# Fitting a nanobody to a mixed polar and hydrophobic surface

How can one binder satisfy acidic side chains, small hydroxyl groups and exposed hydrophobic residues that lie side by side? That is the problem posed by this site on N-(5'-phosphoribosyl)anthranilate isomerase from Bacteroidota.

Target sequence: MKIKVCGMKYPENIAALSRLPIQMIGLIFYKKSTRYVKEVDIKIVELPKHIQLVAVFVDEVLKNILDTINQYGINIVQLHGVESPQLCKELKKQGITVIKAFSIEEEEDLMSCIFYENVCDYFLFDTKTFQYGGSGTKFDWQILSTYYGEIPFFLSGGIGNNDVETIKQLKNPQLYGIDLNSQFEIKPGLKDIDKLQSFISNFI

Starting nanobody: QVQLVESGGGLVQPGGRLRLSCAASGFTSNFKVVQWYRQSPGTERELVAAIYVGDGETDYGDSVKGRFTISRDNAKTTVYLEMNSLKPEDTATYYCSARTHDGRYWGRGTQVTVSS

Modelled complex:
Amino acid sequence: MKIKVCGMKYPENIAALSRLPIQMIGLIFYKKSTRYVKEVDIKIVELPKHIQLVAVFVDEVLKNILDTINQYGINIVQLHGVESPQLCKELKKQGITVIKAFSIEEEEDLMSCIFYENVCDYFLFDTKTFQYGGSGTKFDWQILSTYYGEIPFFLSGGIGNNDVETIKQLKNPQLYGIDLNSQFEIKPGLKDIDKLQSFISNFI
Amino acid sequence: QVQLVESGGGLVQPGGRLRLSCAASGFTSNFKVVQWYRQSPGTERELVAAIYVGDGETDYGDSVKGRFTISRDNAKTTVYLEMNSLKPEDTATYYCSARTHDGRYWGRGTQVTVSS
Repeated sequence: MKIKVCGMKYPENIAALSRLPIQMIGLIFYKKSTRYVKEVDIKIVELPKHIQLVAVFVDEVLKNILDTINQYGINIVQLHGVESPQLCKELKKQGITVIKAFSIEEEEDLMSCIFYENVCDYFLFDTKTFQYGGSGTKFDWQILSTYYGEIPFFLSGGIGNNDVETIKQLKNPQLYGIDLNSQFEIKPGLKDIDKLQSFISNFI
Repeated sequence: QVQLVESGGGLVQPGGRLRLSCAASGFTSNFKVVQWYRQSPGTERELVAAIYVGDGETDYGDSVKGRFTISRDNAKTTVYLEMNSLKPEDTATYYCSARTHDGRYWGRGTQVTVSS
């Protein structure tokens, strides 16, 4: 099970996080997010070899995505809006690893991933609407038992300390990892490293 | 307040054609994707077609690829599903759906019956 921590904003917080047994760190490049990363906020921390950065966008155009990831040397893109399969395809042609996120409330939301199966490396199934800093609830994770696609996915959306046993009981062979964010924050963009360490120790 | 209304359904013979319309009112400039779904009694709902508003890209389910075409009018308020070479297995209630950042909207559906 892979662990991704999203919404990192502060270089010292990123450095502290990188000492935990995680695989991915998400940086949000969406100006309307309270976790938006400004240029000054991204002083590149020397990261362990096993940790990869993920650039997160919401309905951004190809040119701006490419400019941003080239500026920061990032090769993994997470598309968290309602981006088309064609955008995913163009990113993959550039050699970029593509994660496409879907907001799941009902089974039909899961069906939308059909058109993305050949143009993404990973999916991410989020339990919320696209309201950032929102008050959404978890969707019924049993909906994921009906996902039989070949693309591995991250489980996202309000994951916290009380979810450890429920996640361990999920029975989907394509469940690749979990995406952690708001439940582990002191404030938006600043992660509580001790809380994360405790969760990860109970999870692994 | 967003409302979606489907029209254009009906009874048609095999090999025939129909054009479904999905008319939207309210804040339609917020739509990011518009989709057609269909469902027959006793079956699971099936995603039939999608049009992505930002780049005009379209996609189709395997069962309708090459026979159906989704499009959007110049005023960007109506989405169409052109249905050609209709088969009895295309008989279903057809639903329009639109997605924004904040959620999804459904129409009430229009019936298509393909029968000799």

All structures and binding outcomes here come from computation, not experiment. Numbering is sequential along each chain, with no antibody scheme. Mutations are always in the binder, and each round is compared with the parent, the best design so far.

## Round 1

Q: V33 in CDR1 rests against target V82. What verdict would you give V33->P?

A: Very unfavourable; predicted binding drops sharply. The variant finds no reliable placement on the target. Proline restricts the backbone and removes an amide hydrogen, which may distort this stretch.

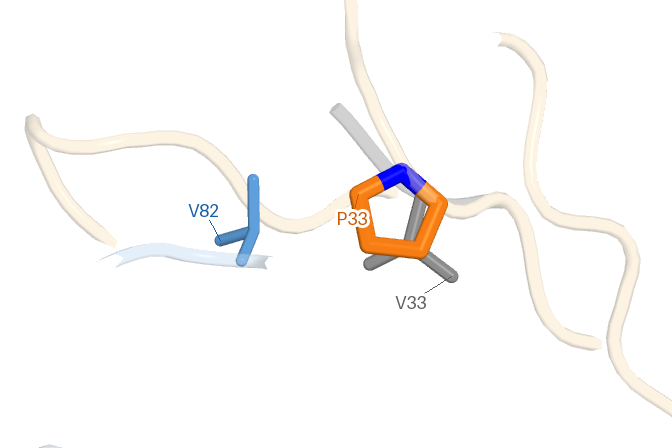
V33->P beside target V82, with the old side chain gray, the new one orange and target residues blue. Dashes in these pictures mark polar contacts in a single prediction; the discussion ignores those that don't recur across predictions.

## Round 2

Q: Y52 in CDR2 lies against target S84 and P85, while D102 in CDR3 has no lasting contact. Is Y52->H + D102->T an improvement or a regression?

A: A large predicted regression, with no dependable binding geometry. Histidine may cover P85 less well, but either mutation could be responsible.

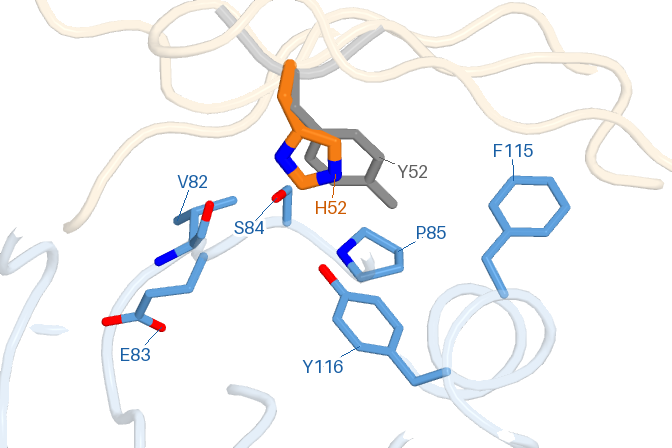
Y52->H laid onto the parent's pose, near target S84, P85 and F115.

## Round 3

Q: Y52 covers target S84 and P85, and binder D59, also in CDR2, touches target F115. Is Y52->G + D59->S worth it?

A: Probably not; binding is predicted to fall steeply, and the arrangement becomes uncertain. Losing the whole ring is a plausible cause, though the two effects cannot be separated.

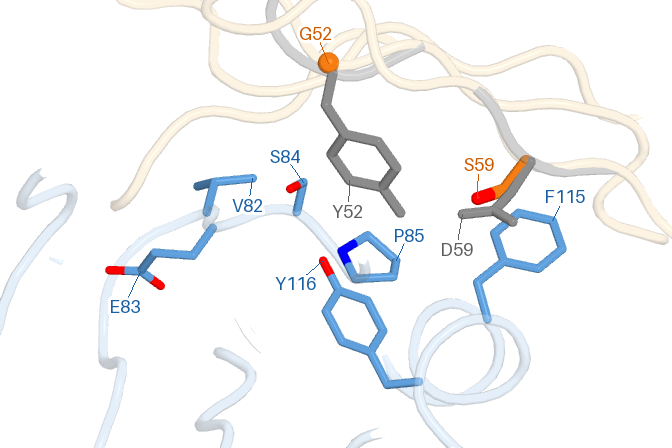
Y52->G + D59->S laid onto the parent's pose, near target S84, P85 and F115.

## Round 4

Q: Target S84 both touches Y52 and hydrogen-bonds to D55 in CDR2. Is Y52->R + D55->Q likely to strengthen binding?

A: No, it is predicted to weaken it greatly. No trustworthy complex emerges. The pair removes a ring and an acidic hydrogen-bond acceptor, and either loss might matter.

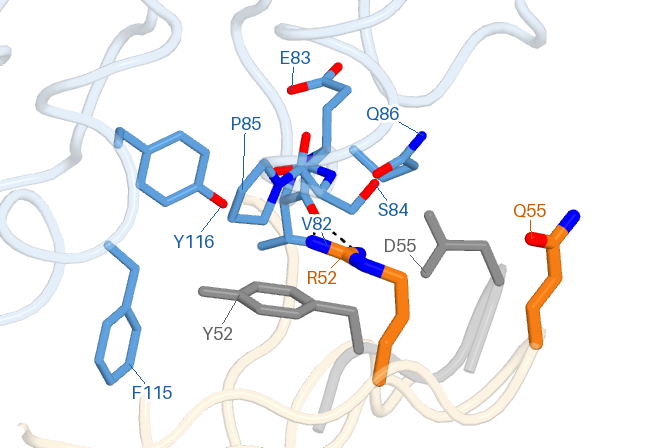
Y52->R + D55->Q near target S84, P85 and Q86.

## Round 5

Q: With Y52 lying on target S84 and P85, what verdict would you give Y52->D alone?

A: Very unfavourable; modelled binding goes far down, and the binder has no clear placement. This isolates position 52, suggesting that a short carboxylate cannot replace a broad ring against proline.

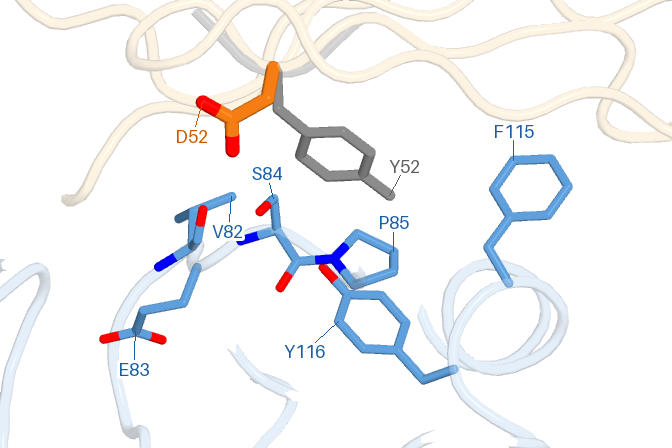
Y52->D laid onto the parent's pose, near target S84, P85 and Y116.

## Round 6

Q: D55 hydrogen-bonds to target S84, and D102 has no regular partner. Is D55->E + D102->Q an improvement or a regression?

A: Neither; it is predicted to perform on par, so the parent stays. Neither new residue holds a contact. However, binder E57 now hydrogen-bonds to target S84 and the Q86 backbone, and binder L47 reaches target M111. These gains may offset the lost bond.

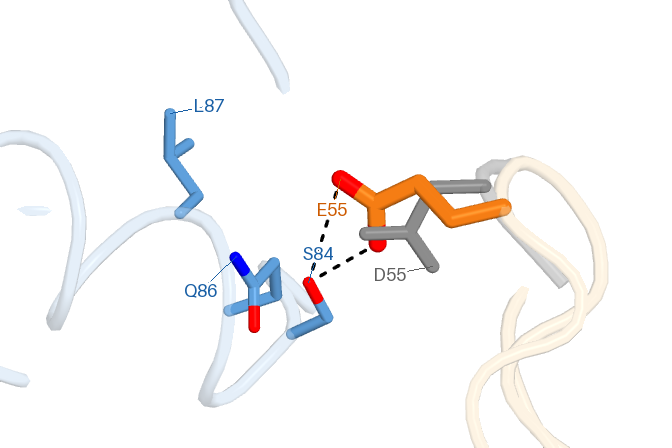
D55->E near target S84, Q86 and L87.

## Round 7

Q: V33 sits against target V82. Is V33->A worth it?

A: Probably, yes. A gain in binding is predicted, and this variant becomes the parent. A33 only grazes V82, so added contact does not explain the gain. A smaller side chain may let the surrounding residues settle more comfortably.

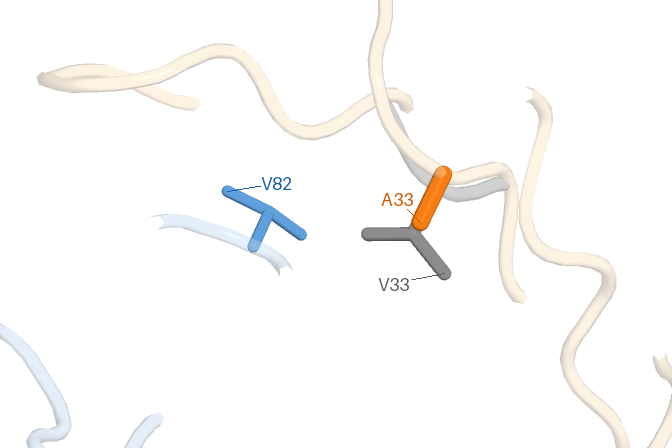
V33->A beside target V82.

## Round 8

Q: R99 in CDR3 touches target V82 and forms a salt bridge with target D109, but lies near the positive target K128. Is R99->Y likely to strengthen binding?

A: Yes, that is the prediction, and Y99 is carried forward. It hydrogen-bonds to D109. Binder Y52 also reaches target Y116, and binder R104 meets target E108, hydrogen-bonding to its backbone. Tyrosine probably keeps a partner for D109 while removing the repulsion from K128.

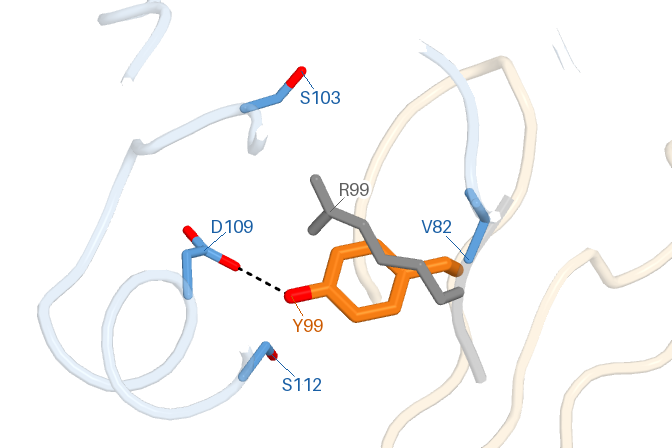
R99->Y among target V82, S103, D109 and S112.

## Round 9

Q: K32 in CDR1 forms a salt bridge with target D59 and leans on target V82. What verdict would you give K32->Y?

A: Very unfavourable; predicted binding drops heavily, leaving no convincing pose. Tyrosine cannot form the salt bridge, but that need not be the cause, since its ring or hydroxyl might simply fit poorly.

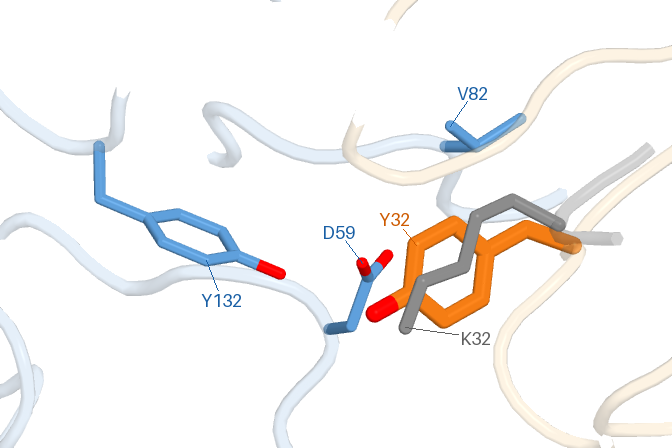
K32->Y near target D59, V82 and Y132.

## Round 10

Q: Y52 now spans target S84, P85 and Y116. Is Y52->T an improvement or a regression?

A: A large predicted regression. The binder adopts a different pose, with T52 against target F115. Threonine is probably too small to span the original patch, consistent with tyrosine helping to set the binder's orientation.

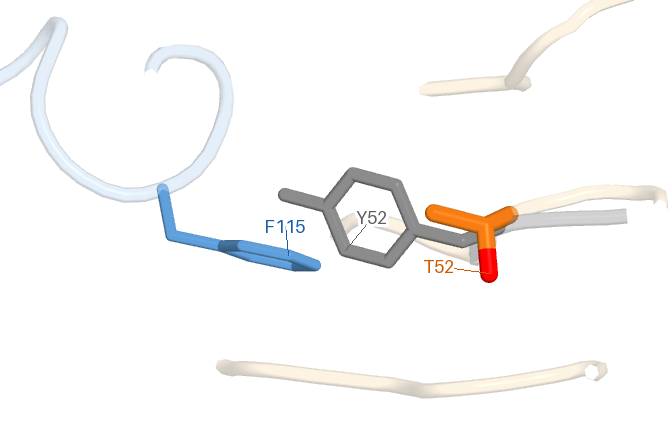
Y52->T near target F115, with the parent laid onto the variant's pose.

## Round 11

Q: D55 accepts a hydrogen bond from target S84. Is D55->T worth it?

A: Probably not; binding is predicted to fall sharply. T55 merely brushes S84. Binder Y52 loses target Y116, while binder R104 loses its salt bridge to target E106 and its packing on target D109. The S84 bond may steady the wider interface, and here no replacement appears, as one did in round 6.

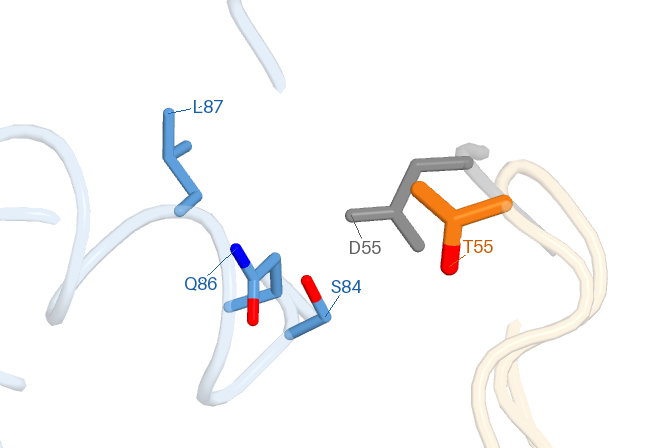
D55->T near target S84, Q86 and L87.

## Round 12

Q: A33 grazes target V82, and binder D59 rests on target F115. Is A33->G + D59->A likely to strengthen binding?

A: Yes, a gain is predicted, and both mutations enter the parent. G33 still only skims V82, and A59 keeps the F115 contact. Binder R104 gives up its bond to the target E108 backbone and its packing on target D109. A methyl group plausibly suits a phenyl ring better than a carboxylate does, but neither mutation can be credited separately.

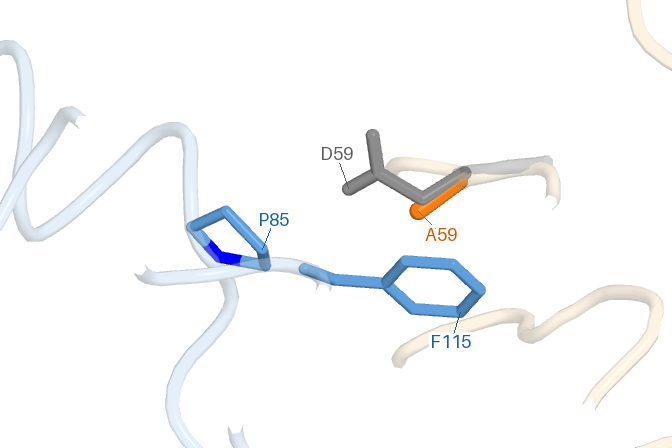
D59->A near target P85 and F115.

## Round 13

Q: In this parent, K32 lies against target D59 and V82. What verdict would you give K32->F?

A: Neutral; predicted binding is flat, and K32 stays. F32 hardly meets V82, but binder F31 picks up target D59 and binder R104 touches target E106. A positive charge therefore seems dispensable here. The contrast with tyrosine could reflect its hydroxyl or the changed parent.

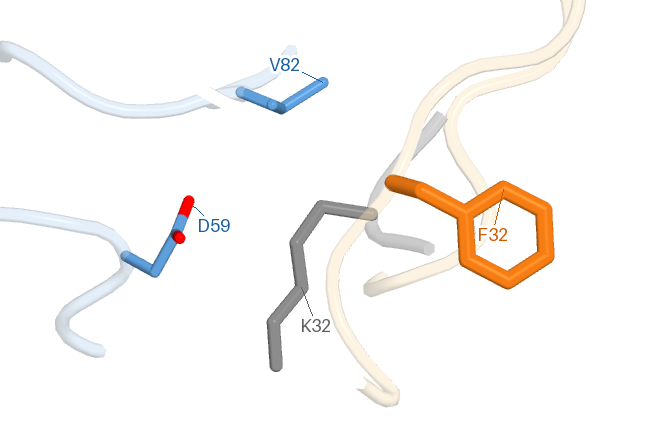
K32->F near target D59 and V82.

## Round 14

Q: H101 in CDR3 nestles against target V58 and G81 and makes a backbone hydrogen bond with target S103. Is H101->R an improvement or a regression?

A: A large predicted regression, with no credible docked arrangement. Long, charged arginine probably fits badly where a compact ring sat, and may pull the backbone bond apart.

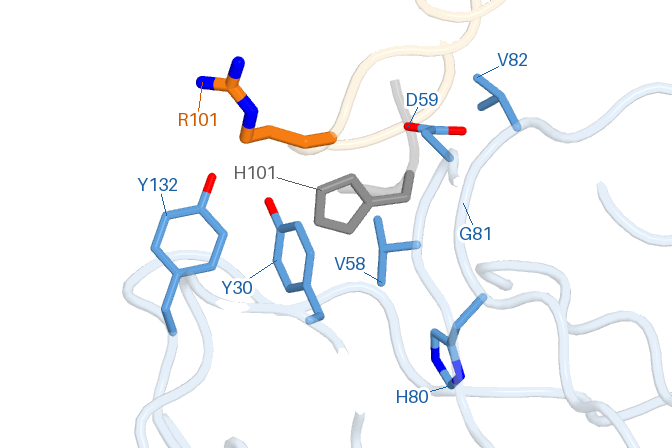
H101->R near target V58, H80, G81 and V82.

## Round 15

Q: R104 in CDR3 forms a salt bridge with target D109. Is R104->T worth it?

A: Probably not; binding is predicted to fall. T104 holds no contact. Binder Y37 loses its packing on target E108, binder Y52 leaves target Y116, and binder W106 loses its hydrogen bond to target E106. Threonine likely lacks both the reach and the charge for this acidic patch.

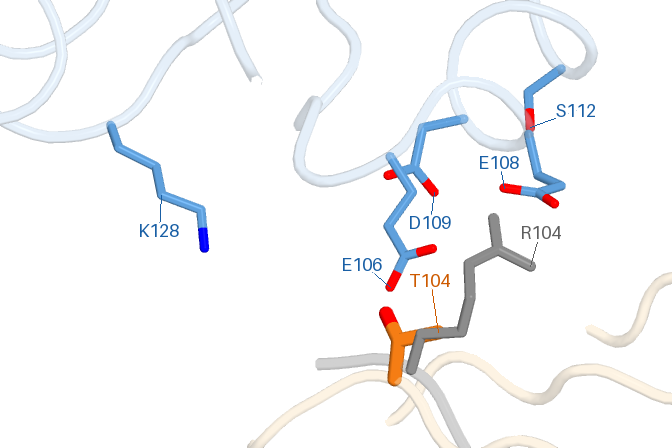
R104->T near target E106, E108 and D109.

## Round 16

Q: D102 has no persistent contact with the target. Is D102->N likely to strengthen binding?

A: No, it is predicted to weaken it severely, and the pose becomes unreliable. The contacts do not explain this. Lost charge alone is a doubtful reason, since glutamine was tolerated alongside D55->E in an earlier parent.

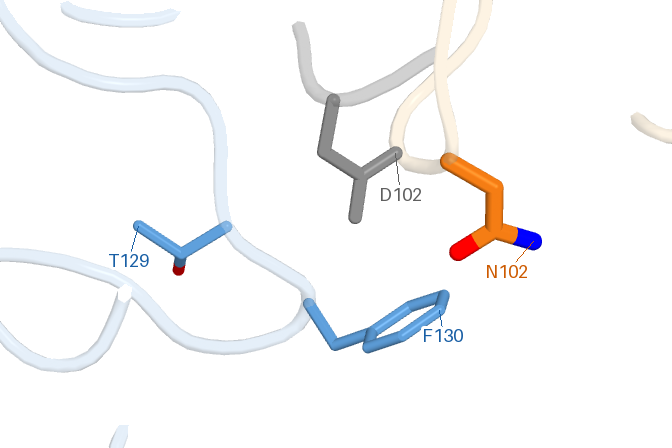
D102->N laid onto the parent's pose, near target T129 and F130.

## What this target wants

The best design is the round 12 variant, carrying V33->G + D59->A + R99->Y. It has a confidently modelled interface and is predicted to bind far better than the start.

Final sequence: QVQLVESGGGLVQPGGRLRLSCAASGFTSNFKGVQWYRQSPGTERELVAAIYVGDGETAYGDSVKGRFTISRDNAKTTVYLEMNSLKPEDTATYYCSAYTHDGRYWGRGTQVTVSS

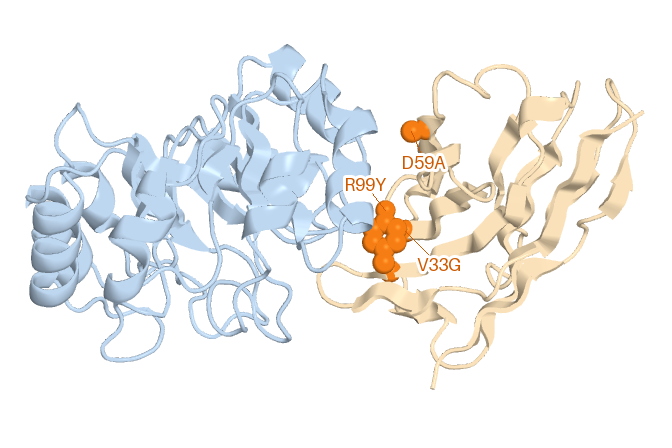
The final complex, with the target pale blue, the binder pale orange and side chains that differ from the start as orange spheres.

In CDR2, the predictions favor tyrosine at 52 across target S84, P85 and Y116, and aspartate at 55 to hydrogen-bond with target S84. Binder L47, A50 and A59 give target F115 nonpolar company. In CDR1 they favor a small residue at 33, while 32 accepts lysine or phenylalanine.

In CDR3 they favor neutral tyrosine at 99, which ends up against target V82, compact histidine at 101, and arginine at 104 to pair with target D109. Binder Y37, R45 and W106 engage target E106 and E108 from the framework, and binder Q35 hydrogen-bonds to target S112, though none of these was varied.

The predictions argue against proline at 33, tyrosine at 32, replacing Y52, threonine at 55 or 104, and arginine at 101. They also warn against asparagine at 102, a position that appears to matter even without a steady contact.